Editing a nanobody against dTDP-4-dehydrorhamnose 3,5-epimerase

The surface this nanobody covers consists of an exposed strand and the neighbouring C-terminal loop of dTDP-4-dehydrorhamnose 3,5-epimerase from Leptospira kmetyi.

Target: MVPGAVKAWKRHRRQTQNLTVPIGRVRFAIWDDREDSPTRGTVYMVELGRPDHYRRLRIPAGLWYGFCCLSPQPALIANCADLPHDPHDAELRPQDDARIPYSW

Starting nanobody: QVQLQESGGGLVQAGGSLRLSCAASGSISNITREGWYRQAPGKLRELVAAITSKGKTYYADSVKGRFTISRDNAKNTVYLQMNSLKAEDTAVYYCNAYIRRGNYIRQYWGQGTQVTVSS

Co-folded model of the target and the binder:
């Protein structure tokens, strides 16, 4: 993903995302809109990348997420999902969707 | 320790106007977004209008051109001017605010105010 690029918003019905950023720096934004969640309405923000933020980010099913490239060089995002790809598992919303309380 | 206090709801005839107010107090120094939601009986709560800390506004298609959201920063108060009201606008209206707390943004709600539009 190139510098300044944004990819948002996606939600998986069943699949859990396990994400790392081995190259570059990426900010993730995660919005909890789950009906029964004690943290419903919260947006969580986290930066991943080397050297200071190299860790695995786990995003459970049911959460909206997006990310943008913060580094001046292109970023690489690696994902190890817990279930095989299913095109019916994902739901998309535009990055400027006003229902999602985060601006890129 | 955030309080959102709504006022201005009530009964109004179709074609009429109301202005809702929501005063915010407490730990509110980092508000990123404020808005109004509504919930009619038997329906899900829906976003009606929102305003960001930079002044960008959003309106649901059903209210566009009739409702105006605005903010008075000196009073920490957000307003919803509702014109040309229709029976379908009848709902409980909730004020809401999003406030940044370090690495997360938390959502806060008012208690709601009833708006009833009679024919």
């Amino acid at each position: 993903m190139v510098p300044g690029a944004v990819k948002a918003w996606k939600r998986h019905r069943r699949q859990t995302q396990n994400l790392t950023v081995p190259i570059g720096r990426v900010r993730f934004a995660i919005w909890d809109d789950r009906e029964d969640s004690p943290t419903r309405g919260t947006v969580y923000m986290v930066e991943l990348g080397r050297p200071d933020h190299y860790r695995r980010l786990r995003i459970p099913a049911g959460l909206w997420y997006g990310f943008c490239c913060l580094s001046p060089q292109p970023a690489l995002i690696a994902n190890c999902a817990d279930l095989p790809h299913d095109p019916h598992d994902a739901e998309l919303r535009p990055q400027d969707d006003a229902r999602i309380p985060y601006s890129w | 320790q955030v309080q959102l206090q709504e006022s201005g709801g009530g009964l109004v005839q179709a074609g009429g106007s109301l202005r809702l107010s929501c005063a915010a107090s407490g730990s509110i120094s980092n508000i990123t977004r404020e808005g109004w939601y509504r919930q009619a009986p038997g329906k899900l709560r829906e976003l009606v209008a929102a305003i960001t800390s930079k002044g960008k506004t959003y309106y649901a298609d059903s209210v566009k051109g009739r409702f105006t959201i605005s903010r008075d920063n000196a009073k920490n108060t957000v307003y919803l001017q509702m014109n040309s009201l229709k029976a379908e606008d009848t709902a409980v209206y909730y004020c809401n605010a999003y406030i940044r707390r370090g690495n997360y943004i938390r959502q806060y709600w008012g208690q709601g105010t009833q708006v009833t539009v009679s024919s």

The binder's CDR3 runs along target Gly41 to Met45, while CDR1 and CDR2 face the target loop around Ala98 and Pro101. Numbering is sequential, not by an antibody scheme. All structures and binding effects are computed, not measured.

1. Q: Binder Tyr98 touches target Pro101, Tyr104 touches target Thr42 and Tyr44, and Ile105 touches target Val43 and Met45. Do tryptophan, histidine and valine in their respective places weaken binding? A: Yes, predicted binding is far weaker. No reliable pose emerges, and no single edit can be blamed.

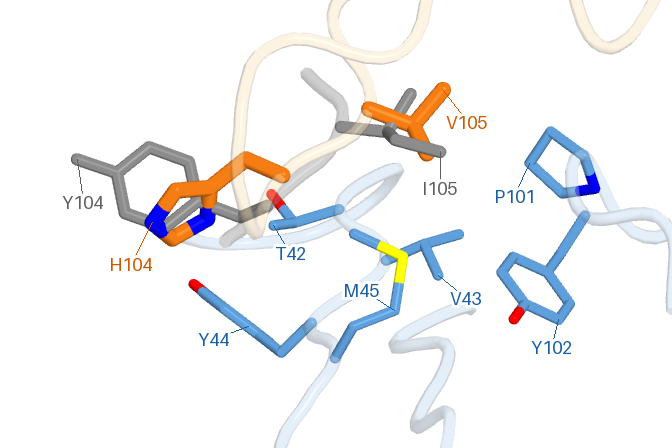
Valine at 105 and histidine at 104, with old side chains gray, new ones orange and target residues, including Val43 and Tyr44, blue. Only one of the repeated predictions is pictured each time, with dashes for its possible hydrogen bonds; some don't hold up in repeat predictions, and the text doesn't count them.

2. Q: Binder Tyr58 rests on target Ala98, Gly102 grazes target Met45, and Asn103 pairs with that methionine's backbone. Does glycine in place of Tyr58 and Asn103, with glutamate in place of Gly102, raise, lower or preserve binding? A: It sharply lowers predicted binding, leaving the pose uncertain. The new glycines may cost packing and loop rigidity.

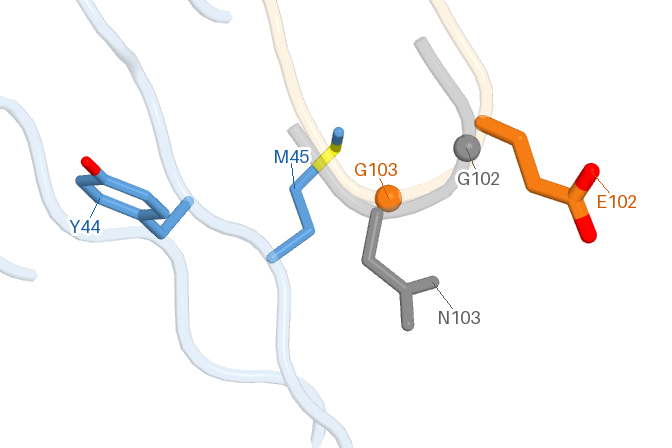
Glycine at 103 and glutamate at 102, with target Tyr44 and Met45.

3. Q: Binder Arg33 hydrogen-bonds to the backbone of target Ala98 and Ile100 and, like Tyr98, touches target Pro101; Ile105 lies on the strand. Do glutamate in place of Arg33, tryptophan in place of Tyr98 and leucine in place of Ile105 compromise binding? A: Yes, predicted binding suffers severely. Without a dependable pose, the cause stays open.

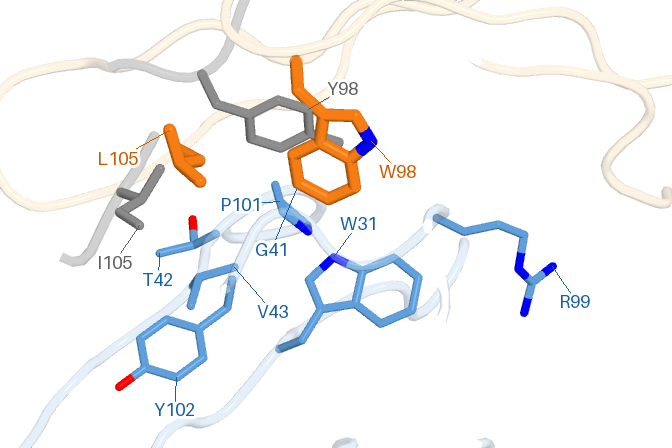
Leucine at 105 and tryptophan at 98, with target Trp31, Val43 and Pro101.

4. Q: Does valine alone in place of Arg33, which grips the target loop's backbone, make a weaker binder? A: Yes, a far weaker one is predicted, with no settled pose. Lost hydrogen bonds or valine's branched shape could be responsible.

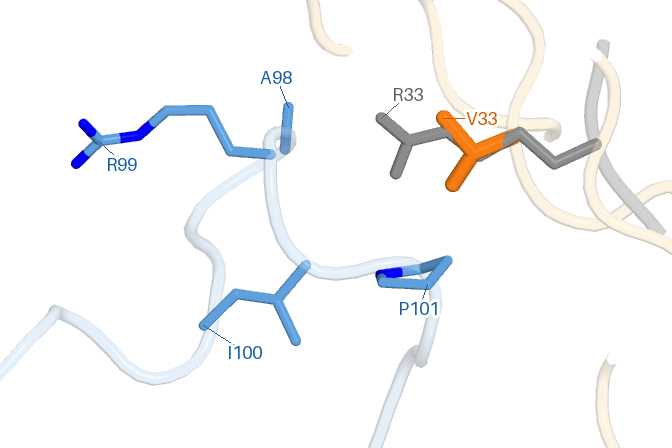
Valine at 33, with target Ala98 through Pro101.

5. Q: What happens with glutamate in place of the loop-bonding Arg33 and methionine in place of Tyr104, which covers target Thr42 and Tyr44? A: Computed binding falls steeply, and the binder cannot be placed reliably. Glutamate cannot donate arginine's hydrogen bonds, which may contribute.

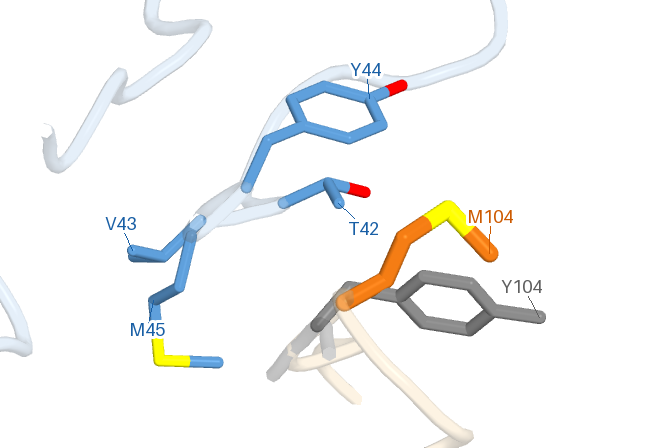
Methionine at 104, with target Thr42 and Tyr44.

6. Q: Binder Ile105 pairs backbones with target Val43 and leans on Val43 and Met45. Does tryptophan in its place compromise binding? A: Yes, predicted binding is worse. Tryptophan keeps those contacts and adds target Tyr102, and binder Tyr98 gains hydrogen bonds, but binder Arg100 leaves target Met45. The large ring may displace its neighbours.

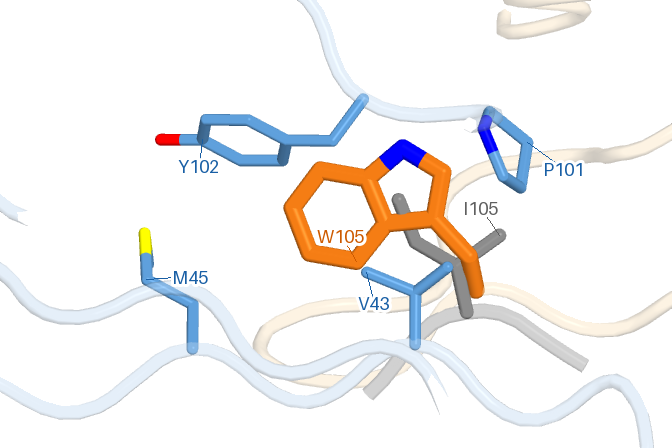
Tryptophan at 105, with target Val43, Met45 and Tyr102.

7. Q: Binder Gln107 sits against target Gly41. Does arginine in its place weaken binding? A: No, predicted binding is stronger, and this becomes the running best. Arginine keeps that contact and lies near target Arg40, a like charge, so the contacts do not explain the gain.

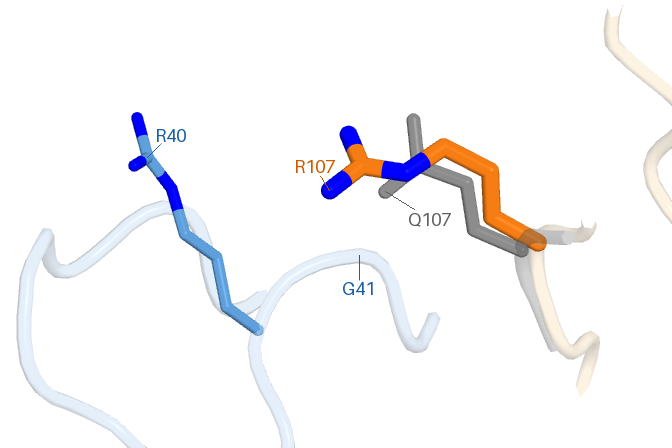
Arginine at 107, with target Arg40 and Gly41.

8. Q: Does leucine in place of Tyr104, which spans target Thr42 and Tyr44, raise, lower or preserve binding? A: It roughly preserves predicted binding, and the running best stands. Leucine keeps only target Tyr44, suggesting that the aromatic ring and the threonine contact are dispensable.

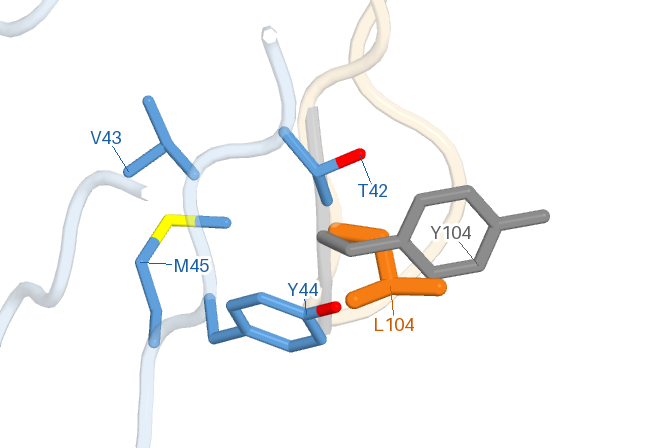
Leucine at 104, with target Thr42 and Tyr44.

9. Q: Binder Arg33 holds the target loop, while Asn103 and Ile105 pair with target Met45 and Val43. Do glycine, glutamine and tryptophan in their respective places compromise binding? A: Yes, modelled binding is far worse, with no trustworthy pose. Tryptophan, unfavourable alone in step 6, probably contributes.

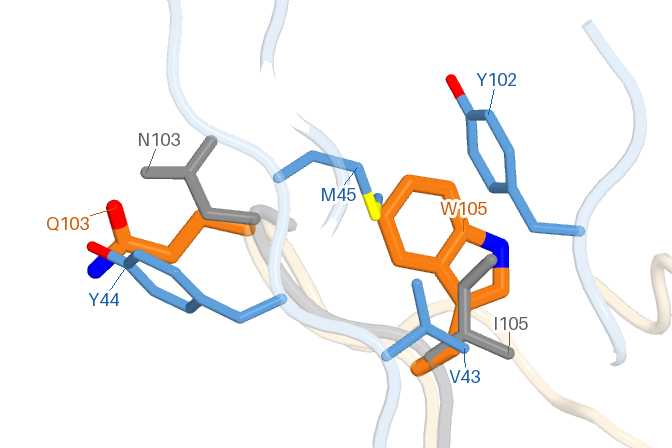
Tryptophan at 105 and glutamine at 103, laid onto the earlier design's pose, with target Val43 and Met45.

10. Q: Binder Ile105 contacts target Val43 and Met45, and Arg107 contacts target Gly41. Do threonine in place of Ile105 and asparagine in place of Arg107 weaken binding? A: Yes, greatly, by prediction. Threonine adds a hydrogen bond to target Val43's backbone but loses Met45, and asparagine finds no lasting partner. Lost packing at either position could explain the drop.

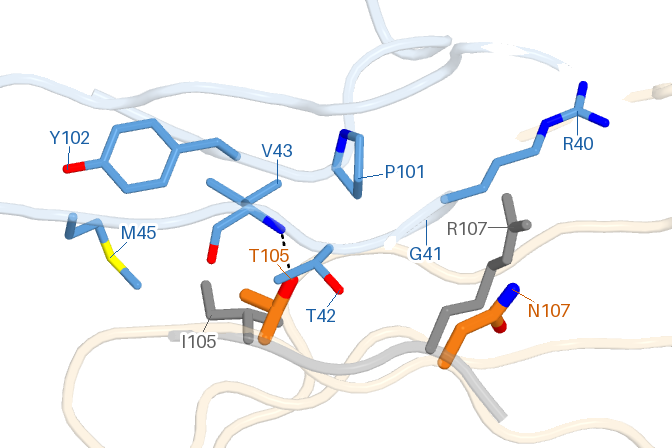
Threonine at 105 and asparagine at 107, with target Gly41, Val43 and Met45.

11. Q: Binder Gly102 skims target Met45, and Asn103 bonds to its backbone. Which way does binding move with valine in place of Gly102 and histidine in place of Asn103? A: Predicted binding goes down. Both contacts persist and offer no explanation, though this turn may prefer glycine's or asparagine's backbone angles.

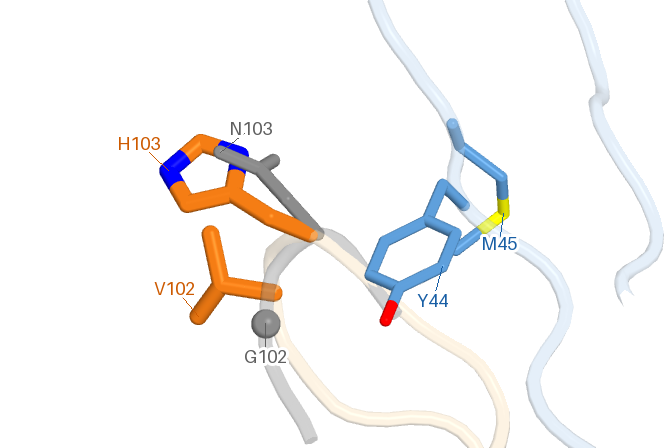
Histidine at 103 and valine at 102, with target Tyr44 and Met45.

12. Q: Binder Lys54 has no lasting target contact, and Tyr104 covers target Thr42 and Tyr44. Do arginine in place of Lys54 and leucine in place of Tyr104 compromise binding? A: No, the prediction about matches the running best, which stays. Arginine also goes unpartnered, and leucine again holds target Tyr44.

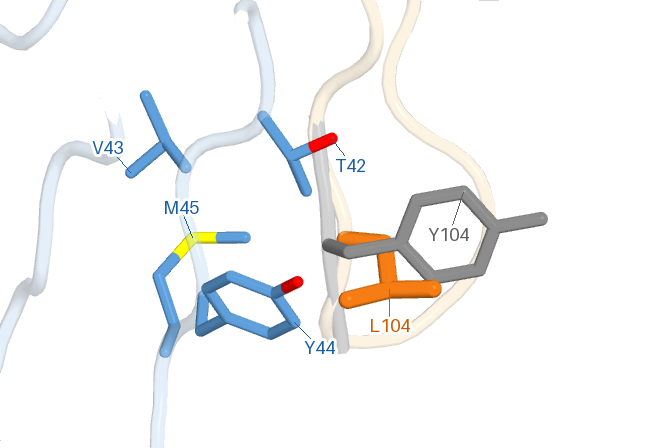
Leucine at 104, with target Thr42 through Met45.

13. Q: Binder Lys56 and Thr57 lack steady partners, while Tyr104 lies on the target strand. Do serine, isoleucine and leucine in their respective places make a weaker binder? A: No, a stronger one is predicted, and all three carry forward. Serine brushes target Asp96 and Ala98, isoleucine brushes Ala98, and leucine keeps Tyr44. Binder Thr32 gains a hydrogen bond to target Pro101's backbone, while binder Arg33 and Leu47 shift to target Arg99. Since leucine alone is neutral, the CDR2 pair probably helps reseat the binder on the loop.

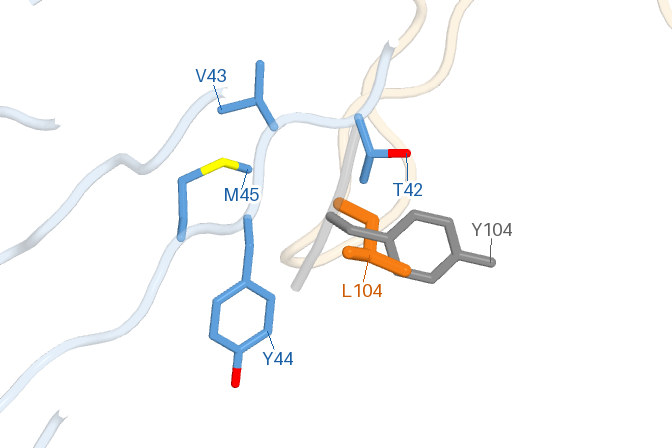
Leucine at 104, with target Val43 and Tyr44.

14. Q: Binder Arg33 now bonds to target Arg99's backbone and touches Pro101, while binder Arg100 touches target Met45. Do alanine in place of Arg33 and glutamine in place of Arg100 raise, lower or preserve binding? A: They raise predicted binding, and both are kept. Each retains its packing partner, and binder Tyr98 gains target Trp31. Arginine's hydrogen bond seems dispensable here, though neither edit can take sole credit.

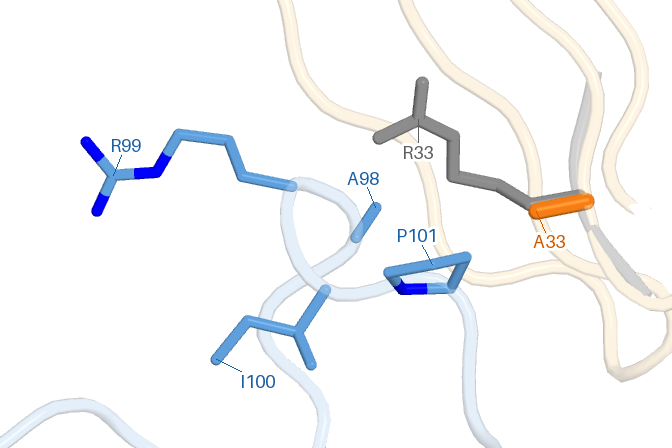
Alanine at 33, with target Arg99 and Pro101.

15. Q: Binder Ala33 rests on target Pro101, and Arg106 grazes target Gly41. Do valine in place of Ala33 and leucine in place of Arg106 compromise binding? A: Yes, predicted binding is far worse. Valine keeps target Pro101 and leucine reaches target Thr42, but binder Ser56 and Arg107 lose hydrogen bonds to target Asp96 and Gly41, and binder Tyr98 loses target Trp31. As in step 4, branching at 33 may fit poorly, although leucine could share the blame.

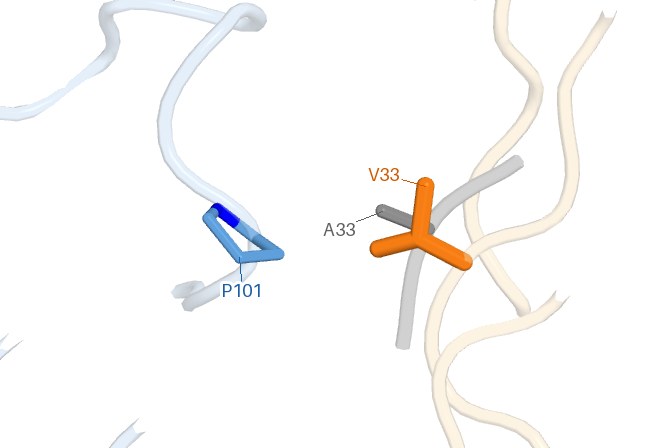
Valine at 33, with target Pro101.

16. Q: Binder Ser56 bonds to target Asp96's backbone, and Tyr58 lies across target Ala98 and Arg99. Do asparagine in place of Ser56 and threonine in place of Tyr58 weaken binding? A: Yes, computed binding is much weaker. Asparagine loses the bond, while threonine touches target Arg99 and bonds to Ala98's backbone. Binder Tyr98 again loses target Trp31. The new bond apparently cannot offset these losses.

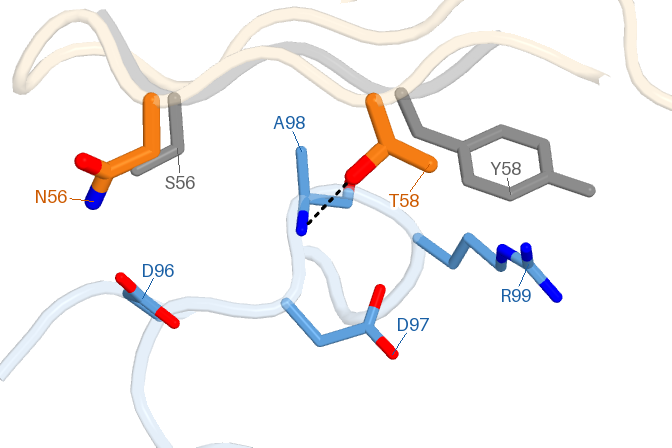
Threonine at 58 and asparagine at 56, with target Asp96 through Arg99.

The best design comes from step 14 and is predicted to bind far better than the start. It carries Ala33, Ser56, Ile57, Gln100, Leu104 and Arg107.

Final nanobody: QVQLQESGGGLVQAGGSLRLSCAASGSISNITAEGWYRQAPGKLRELVAAITSKGSIYYADSVKGRFTISRDNAKNTVYLQMNSLKAEDTAVYYCNAYIQRGNLIRRYWGQGTQVTVSS

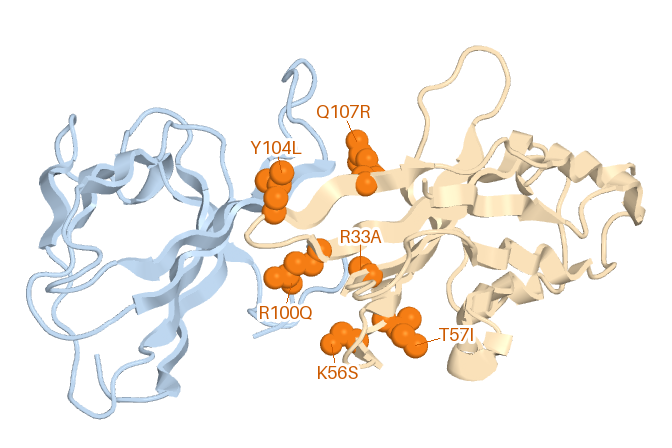
The whole final complex, with the target pale blue, the binder pale orange and side chains that differ from the start as orange spheres.

Along the target strand, the predictions favour backbone pairing from binder positions 103, 105 and 107 to target Met45, Val43 and Gly41. They prefer the medium-sized, hydrophobic isoleucine at 105 and arginine at 107, accept leucine or tyrosine at 104, and favour leaving Gly102 and Asn103 intact.

At the target loop, they favour a small alanine at 33 against target Pro101, introduced together with glutamine at 100. Serine at 56 supplies a hydrogen bond, Tyr58 covers target Ala98 and Arg99, and binder Tyr98 bridges target Trp31 and Pro101. They disfavour valine at 33 and tryptophan at 105 and, on evidence from combined edits only, glutamate or glycine at 33, polar threonine at 105 and loss of the ring at 58.